Target, a YraN family protein from Adlercreutzia: MDKFTSRAFEASEMFLIRRGYEIIERTWKANDGEGPVGIIAKEDNAIVFVTVKSRKAKDKGFPESTATREELEAFAIDWLSSNETECVDCPVRFDVIALILVSPDRAMIRHHINAISAGCDIDSEEE

Starting design, a 69-residue minibinder: MSLVEAVEELLRRLKDRDPEVYEFYRERFEKNRGNKKKRARRRVLRFMAMVLARRLGENPSRYANLPAQ

Predicted structure:
Amino acid sequence: MDKFTSRAFEASEMFLIRRGYEIIERTWKANDGEGPVGIIAKEDNAIVFVTVKSRKAKDKGFPESTATREELEAFAIDWLSSNETECVDCPVRFDVIALILVSPDRAMIRHHINAISAGCDIDSEEE
Amino acid sequence: MSLVEAVEELLRRLKDRDPEVYEFYRERFEKNRGNKKKRARRRVLRFMAMVLARRLGENPSRYANLPAQ
């Protein structure tokens, strides 16, 4: 993974920390940035699976996530099966952080909260 | 009804509608039944029940508070 891409993940972690999230796992380090989820975080009592997408400043607009619902749900099930230290009945959420990396020290960031609903939403038909 | 029973029923309903998605969740359901970490086992069952319910057009909250077994 190149330095440009690793900086995208590091910037996403700092963005979340500044907003009161606790970083549970930096999955991007284990899978070289290739998985559908790059960061697992906690906000209040929710477990948040975060997909990180980045592009260079030369491109127009923010990148879009290509992760499917099925990929995210599979990841979440596998992770939840292996980890017992978190809240048993915590809601699960899938977020996207999209970045435009303007320079080594500057990024434009958008955070899409609950970008792909898990089956945990009680009002799933309200779209 | 228990989360185990709920997931079993939801999987039966999914099998005819989408065999590939059925096999994906069935395999993980069976793996989870052998998980000795009780809190993780319950958390996975709850998540699976709610995800499967949503895929079948049911209200996922119906399954949020069921006992694991």
């Amino acid at each position: 993974m190149d330095k440009f891409t690793s900086r995208a993940f590091e910037a996403s972690e700092m963005f979340l920390i500044r907003r009161g999230y606790e970083i549970i796992e930096r999955t991007w380090k284990a899978n070289d940035g290739e998985g559908p989820v790059g960061i697992i975080a906690k906000e209040d009592n929710a477990i948040v699976f975060v997909t990180v997408k980045s592009r260079k400043a030369k491109d127009k607009g923010f990148p879009e996530s290509t992760a499917t619902r099925e990929e995210l749900e599979a990841f979440a099930i596998d992770w939840l099966s292996s980890n017992e230290t978190e809240c048993v009945d915590c809601p699960v959420r899938f977020d996207v952080i999209a970045l435009i990396l303007v320079s080594p020290d500057r990024a434009m960031i958008r955070h899409h909260i609950n970008a792909i609903s898990a089956g945990c939403d009680i009002d799933s038909e309200e779209e | 009804m228990s989360l185990v029973e709920a997931v079993e029923e939801l999987l039966r309903r999914l099998k005819d509608r989408d065999p590939e998605v059925y096999e994906f969740y069935r395999e993980r359901f069976e793996k989870n039944r052998g998980n000795k970490k009780k809190r993780a086992r319950r958390r996975v069952l709850r998540f699976m029940a709610m995800v499967l319910a949503r895929r079948l057009g049911e209200n996922p909250s119906r399954y949020a508070n069921l006992p694991a077994q």

The target site includes a helix bearing acidic E70, E73 and D78 alongside nonpolar A74, A76, I77 and L80. A loop carrying E84, V88 and D89 follows, then strand residues V92 and F94. The binder starts with its second and third helices against this surface.

All structures and effects on binding here are computed, not measured. Substitutions are always in the binder, and residues cited with numbers of 69 or above are the target's. Each candidate is made from the running best, initially the starting design, and compared with it.

## Candidate 1

Do Y to D at position 25, R to V at 43 and V to K at 51 improve binding?

Prediction: No, a regression. Beforehand, Y25 hydrogen-bonds to target E73 and rests on I77, R43 hydrogen-bonds to the backbone of L80 and N83, and V51 touches E73. The candidate cannot be placed reliably, so its new contacts are unknown.

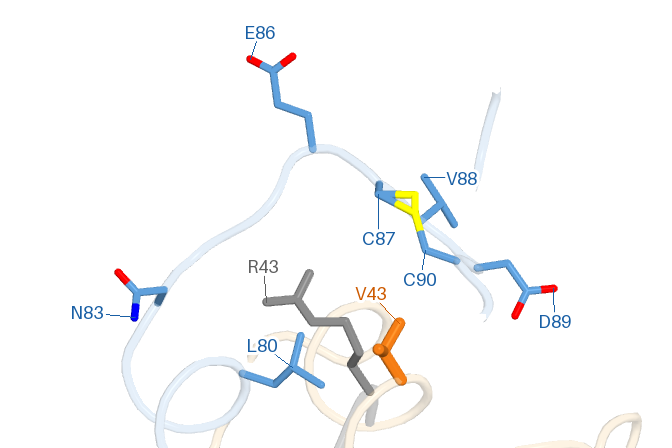
R to V at position 43 (old side chain gray, new orange), beside target L80, N83 and V88 (blue). Only one of the repeated predictions is pictured each time, with dashes for its possible hydrogen bonds; only those that persist from model to model count as bonds in the text.

## Candidate 2

Verdict on F to L at position 24, Y to A at 25, A to S at 40 and P to R at 60?

Prediction: Detrimental. F24, Y25 and A40 originally lie against target A74, I77 and S81 respectively, while P60 has no lasting contact. No dependable pose emerges. Losing the aromatic rings and Y25's hydrogen bond to E73 may contribute.

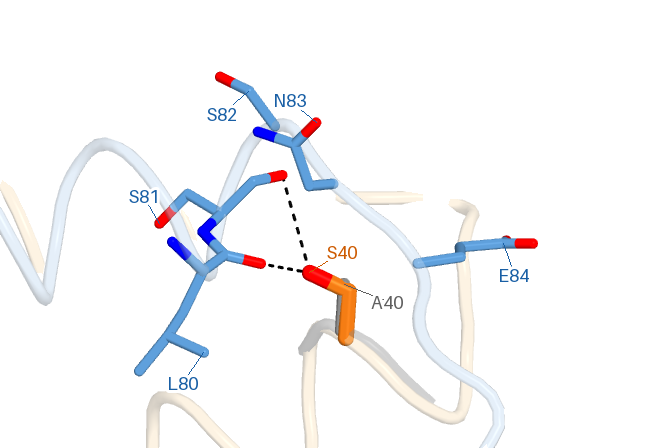
A to S at position 40, near target L80, S81 and E84.

## Candidate 3

Might A to P at position 40, R to D at 46 and V to E at 51 make this a weaker binder?

Prediction: Yes, a far weaker binder. Its placement is uncertain, but the old contacts suggest repulsion: acids replace R46, beside target D89, and V51, beside E73. Proline could also distort the third helix where A40 meets S81.

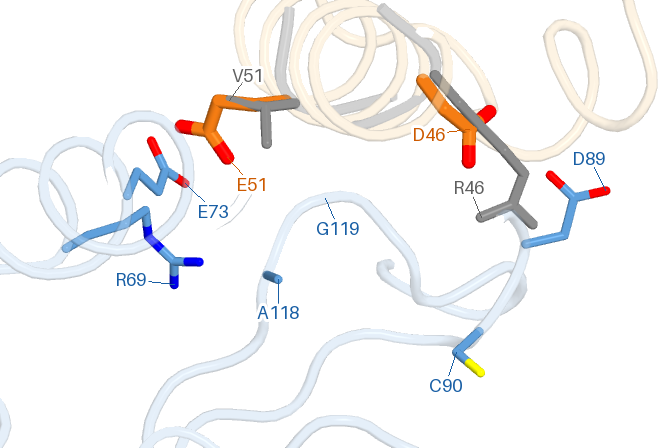
V to E at position 51 and R to D at 46, laid onto the earlier pose near target E73 and D89.

## Candidate 4

Keep, cut or indifferent on R to I at position 54?

Prediction: Indifferent; modelled binding is flat. R54 leans on target S117 and A118, whereas isoleucine only grazes G119. Those contacts seem to add little, and the running best retains R54.

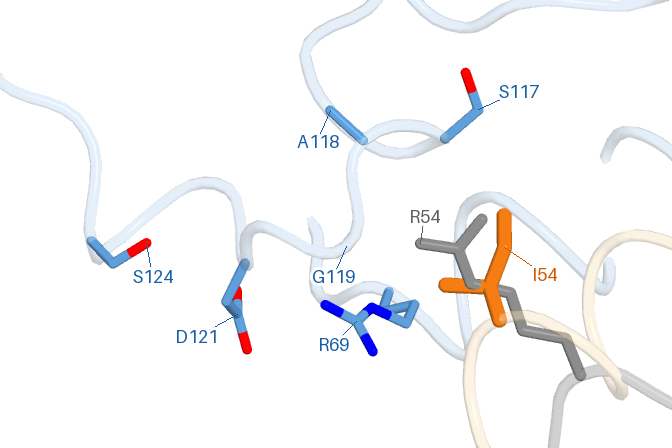
R to I at position 54, near target S117, A118 and G119.

## Candidate 5

In what direction, if any, do F to I at position 47, V to A at 51 and R to Y at 54 move binding?

Prediction: Sharply downward. F47 originally nestles among target E73, A76, I77, L80, V92 and F94, with V51 also against E73. Smaller side chains may underfill this largely nonpolar patch, though no trustworthy pose is available and no substitution is isolated.

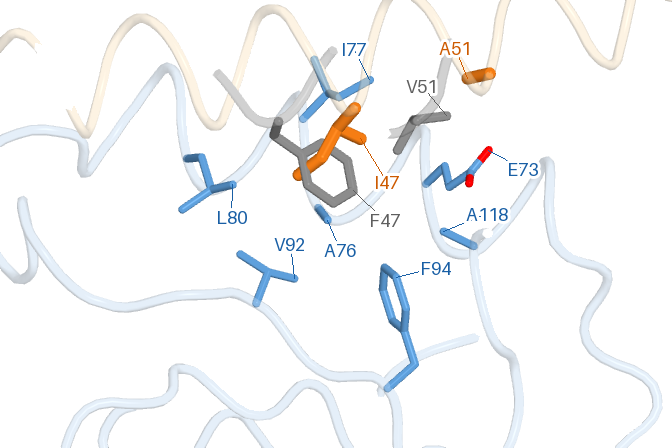
F to I at position 47 and V to A at 51, near target E73, I77, L80 and F94.

## Candidate 6

Does K to S at position 37 represent an improvement in binding?

Prediction: Yes, an improvement. In a binder loop, K37 hydrogen-bonds to the backbone of target S82 and touches E84. Serine bonds to N83 instead, and its short polar side chain may fit here with less loss of flexibility. S37 is carried forward.

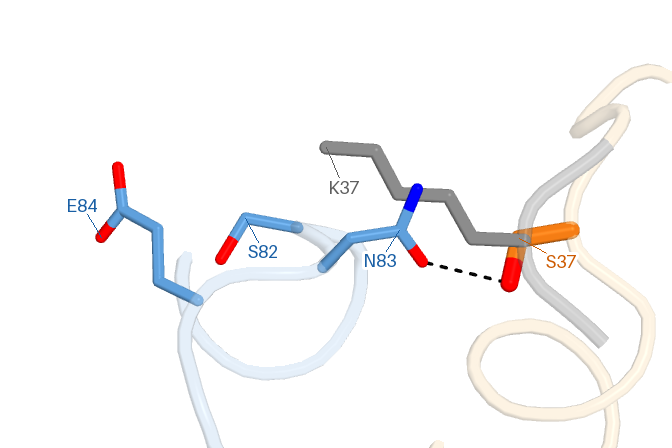
K to S at position 37, near target S82, N83 and E84.

## Candidate 7

Verdict on F to M at position 24, A to R at 40 and A to Y at 64?

Prediction: Beneficial. M24 preserves packing against target E70 and A74. Where A40 only touches S81, arginine also bonds to its backbone, reaches S82 and forms a salt bridge with E84. In the fourth helix, Y64 adds a hydrogen bond to the backbone of D89. The new polar contacts plausibly help, though credit cannot be divided. All three substitutions join the running best.

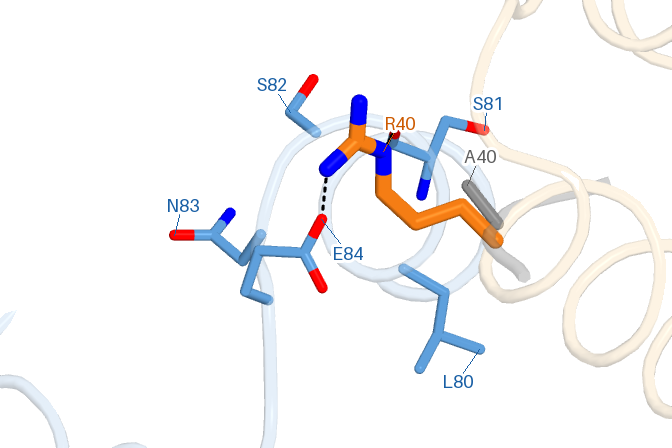
A to R at position 40, near target S81, S82 and E84.

## Candidate 8

Could you tell me whether R to H at position 55 weakens the binder?

Prediction: Yes, a weaker binder. Although close to positive target R69, R55 forms salt bridges with E70 and E73. Histidine, shorter and mostly neutral, merely touches E70, so lost charge pairing is the likely cost.

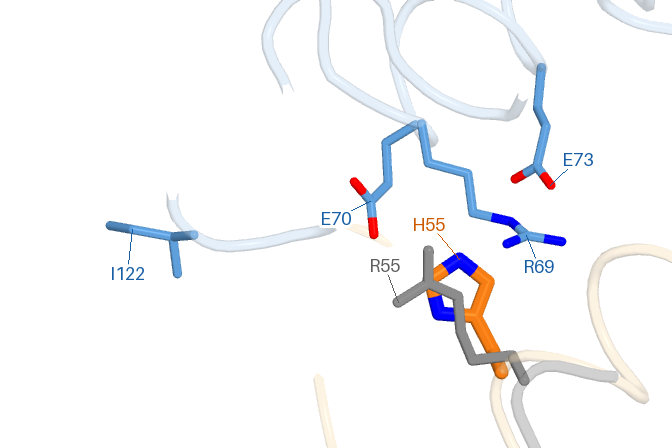
R to H at position 55, near target R69, E70 and E73.

## Candidate 9

Keep, cut or indifferent on R to M at position 28, R to V at 43, R to A at 46 and F to M at 47?

Prediction: Cut; computed binding worsens. The salt bridges from R28 to target D78 and from R46 to D89 disappear, as do R43's hydrogen bonds to L80, N83 and T85. M47 keeps I77, L80 and V92 but loses A76 and F94. The binder shifts, and new contacts, including a bridge from its K31 to D78, apparently fail to compensate.

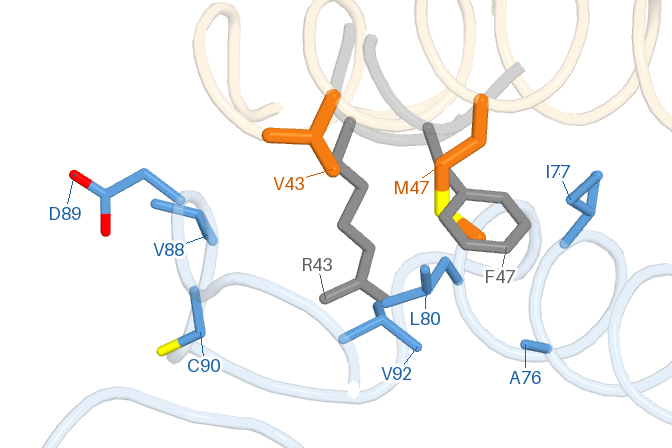
F to M at position 47 and R to V at 43, near target I77, L80, V88 and V92.

## Candidate 10

Which way, if any, do M to Q at position 1, K to E at 38, V to R at 51 and E to I at 58 move binding?

Prediction: Upward. V51 simply touches target E73, while arginine adds a salt bridge to it and a hydrogen bond to the backbone of I116. The gain comes despite nearby R69 and the loss of binder R55's bridge to E70. The other three positions have no stable target contact before or after, making R51 a plausible but unproven cause. All four substitutions carry forward.

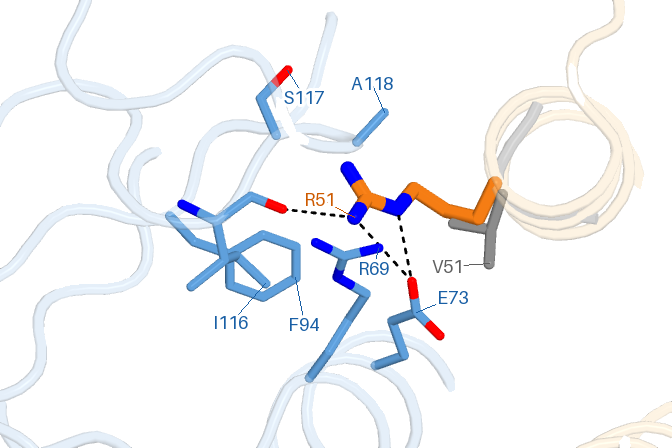
V to R at position 51, near target R69, E73 and I116.

## Candidate 11

Does R to K at position 41 improve binding?

Prediction: No; expected binding is neither better nor worse. Neither side chain at this third-helix position engages the target consistently, and the charge is conserved. R41 stays.

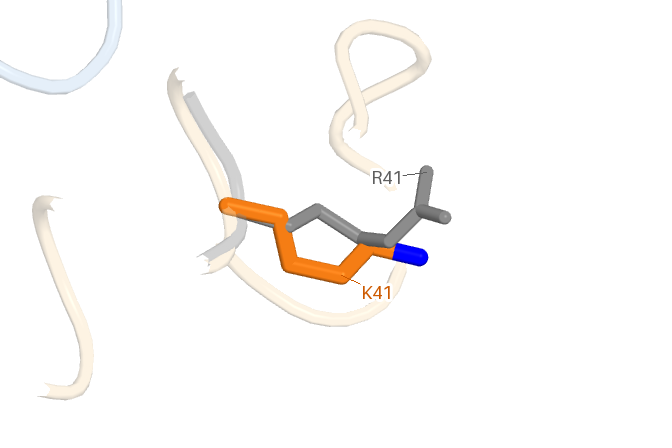
R to K at position 41, with no target residue close enough to draw.

## Candidate 12

Verdict on E to G at position 20?

Prediction: Neutral. E20, in the second helix, lies against the like-charged target E70, which glycine hardly reaches. Relief from repulsion may offset lost packing or helix stability. E20 stays.

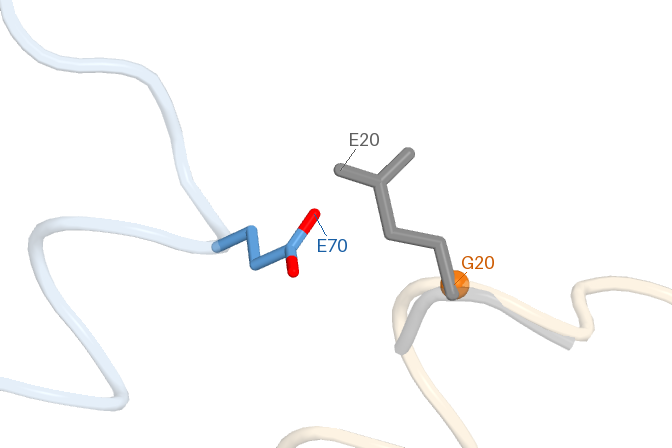
E to G at position 20, near target E70.

## Candidate 13

Would N to Y at position 32, R to V at 51 and R to H at 55 weaken the binder?

Prediction: Yes, a much weaker binder. Unlike N32, which skims target S81, tyrosine lies along I77, D78 and S81 and hydrogen-bonds to D78. H55 bonds to E70, but neither it nor V51 retains a salt bridge to E73. That loss probably outweighs the gains.

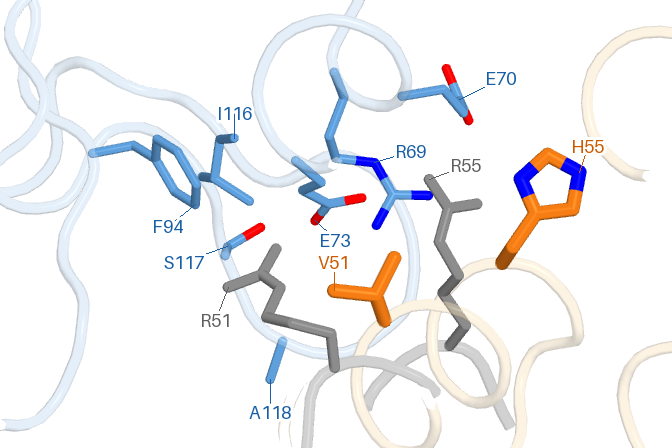
R to V at position 51 and R to H at 55, near target E70, E73 and I116.

## Candidate 14

Keep, cut or indifferent on R to K at position 46, F to V at 47, M to L at 48 and R to Y at 55?

Prediction: Cut; modelled binding worsens greatly. The binder sits differently. Position 46 moves from target D89 to I77, and V47 meets L80, S81 and V88, abandoning most of F47's patch. Positions 48 and 55 lose their respective holds on I77 and E73. Even conservative-looking substitutions can accompany a rearranged interface when combined with others.

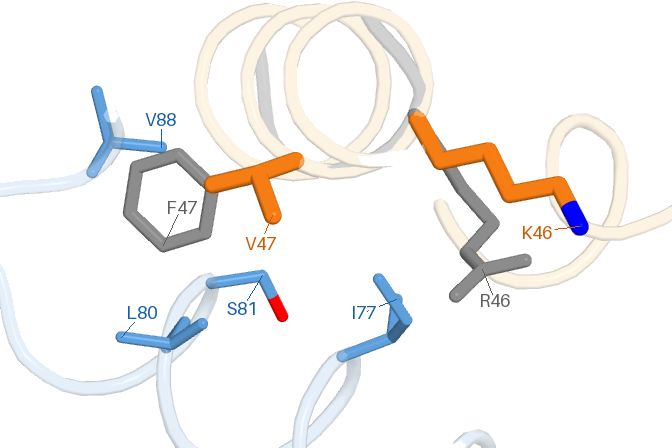
F to V at position 47 and R to K at 46, with the old binder laid onto the new pose near target I77, L80, S81 and V88.

## Candidate 15

In what direction, if any, do R to F at position 28, R to Y at 40 and R to L at 46 move binding?

Prediction: Steeply downward. These arginines pair with target D78, E84 and D89 respectively. Uncharged replacements cannot form those salt bridges, which may explain why the candidate finds no convincing placement.

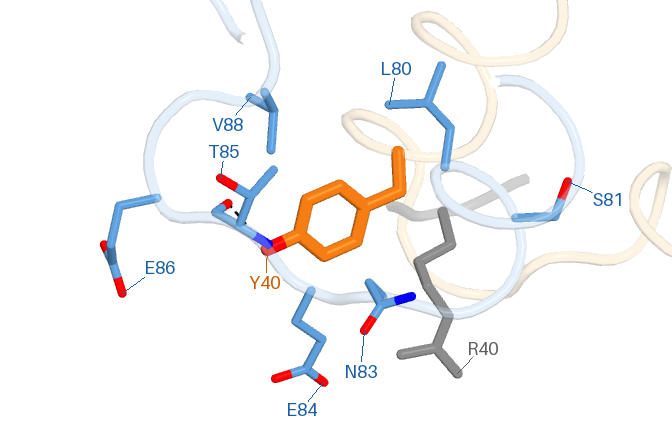
R to Y at position 40, near target S81, N83 and E84.

## Candidate 16

Do N to R at position 32, R to Q at 39 and R to P at 55 improve binding?

Prediction: No, a regression. Position 32 still brushes target S81, and position 39 still touches V88. Proline, however, gives up R55's contact with R69 and salt bridge to E73, and may disturb the helix, making it the leading suspect.

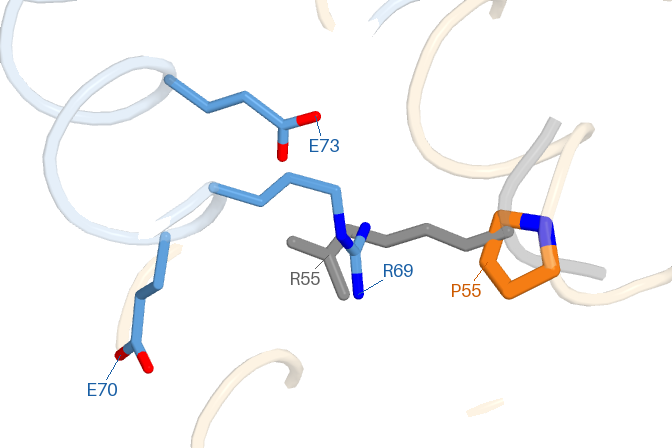
R to P at position 55, near target R69, E70 and E73.

## Candidate 17

Verdict on M to R at position 48?

Prediction: Strongly detrimental. M48, in the third helix, rests against target I77, and this substitution alone leaves no reliable pose. A bulky, charged group is probably costly to bury against that nonpolar surface, however acidic the surroundings.

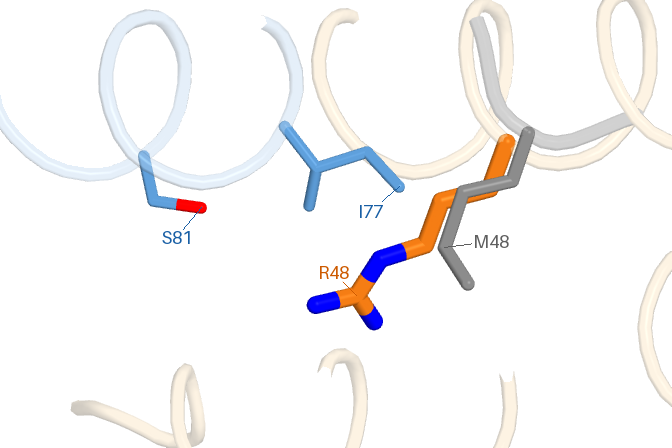
M to R at position 48, laid onto the earlier pose near target I77 and S81.

## Candidate 18

Might S to P at position 37, R to E at 43, M to V at 48 and R to K at 51 weaken the binder?

Prediction: Yes, a far weaker binder. P37 loses a faint contact with target E84, while V48 still meets I77. E43 forfeits R43's hydrogen bonds and brings negative charge toward an acidic loop. K51 touches E73 but lacks arginine's salt bridge and its bond to I116. The losses at 43 and 51 seem the likeliest causes.

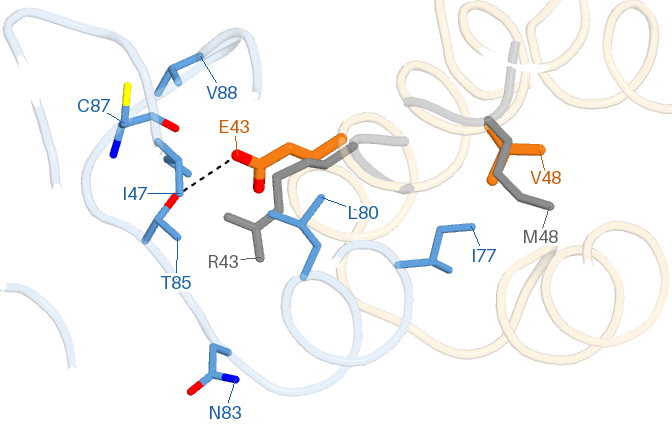
R to E at position 43 and M to V at 48, near target I77, L80, N83 and T85.

## The overall best

Candidate 10 is the overall best, with a confidently modelled interface and predicted binding far better than the start's. It combines its own Q1, E38, R51 and I58 with S37 from candidate 6 and M24, R40 and Y64 from candidate 7.

Final sequence: QSLVEAVEELLRRLKDRDPEVYEMYRERFEKNRGNKSERRRRRVLRFMAMRLARRLGINPSRYYNLPAQ

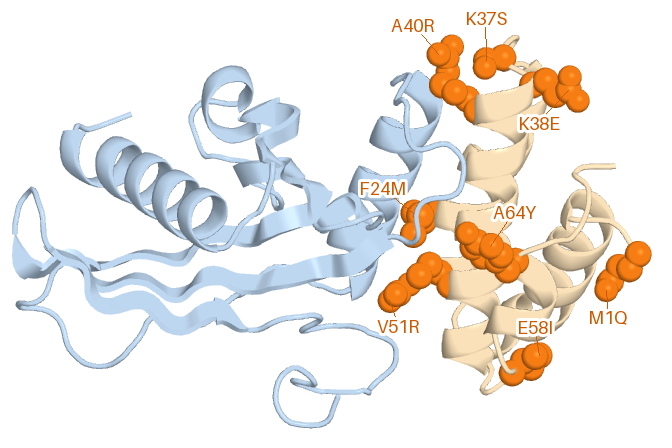
The whole final complex, with the target pale blue, the binder pale orange and side chains that differ from the start as orange spheres.

## What this target wants

The predictions favor a nonpolar center: a large aromatic side chain at binder position 47 against target A76, I77, L80, V92 and F94, supported by V44 on L80 and by M48 and Y25 on I77.

Around that center, they favor long, positive side chains that reach the target's acids: R28 to D78, R40 to E84, R46 to D89, and R51 and R55 to E73. Hydrogen bonds to the target backbone from R43, N35 and Y64 complete the modelled rim, and serine is preferred to lysine at 37. Much of this rests on combined substitutions, with the cleanest evidence at 37, 48 and 55. The single substitutions at 20, 41 and 54 make little predicted difference.

The predictions argue against shrinking F47, putting arginine at 48, replacing the rim arginines with neutral or acidic residues, or introducing proline into the third helix. They favor positive charge where it can pair with an acid or a backbone oxygen, with the center kept nonpolar.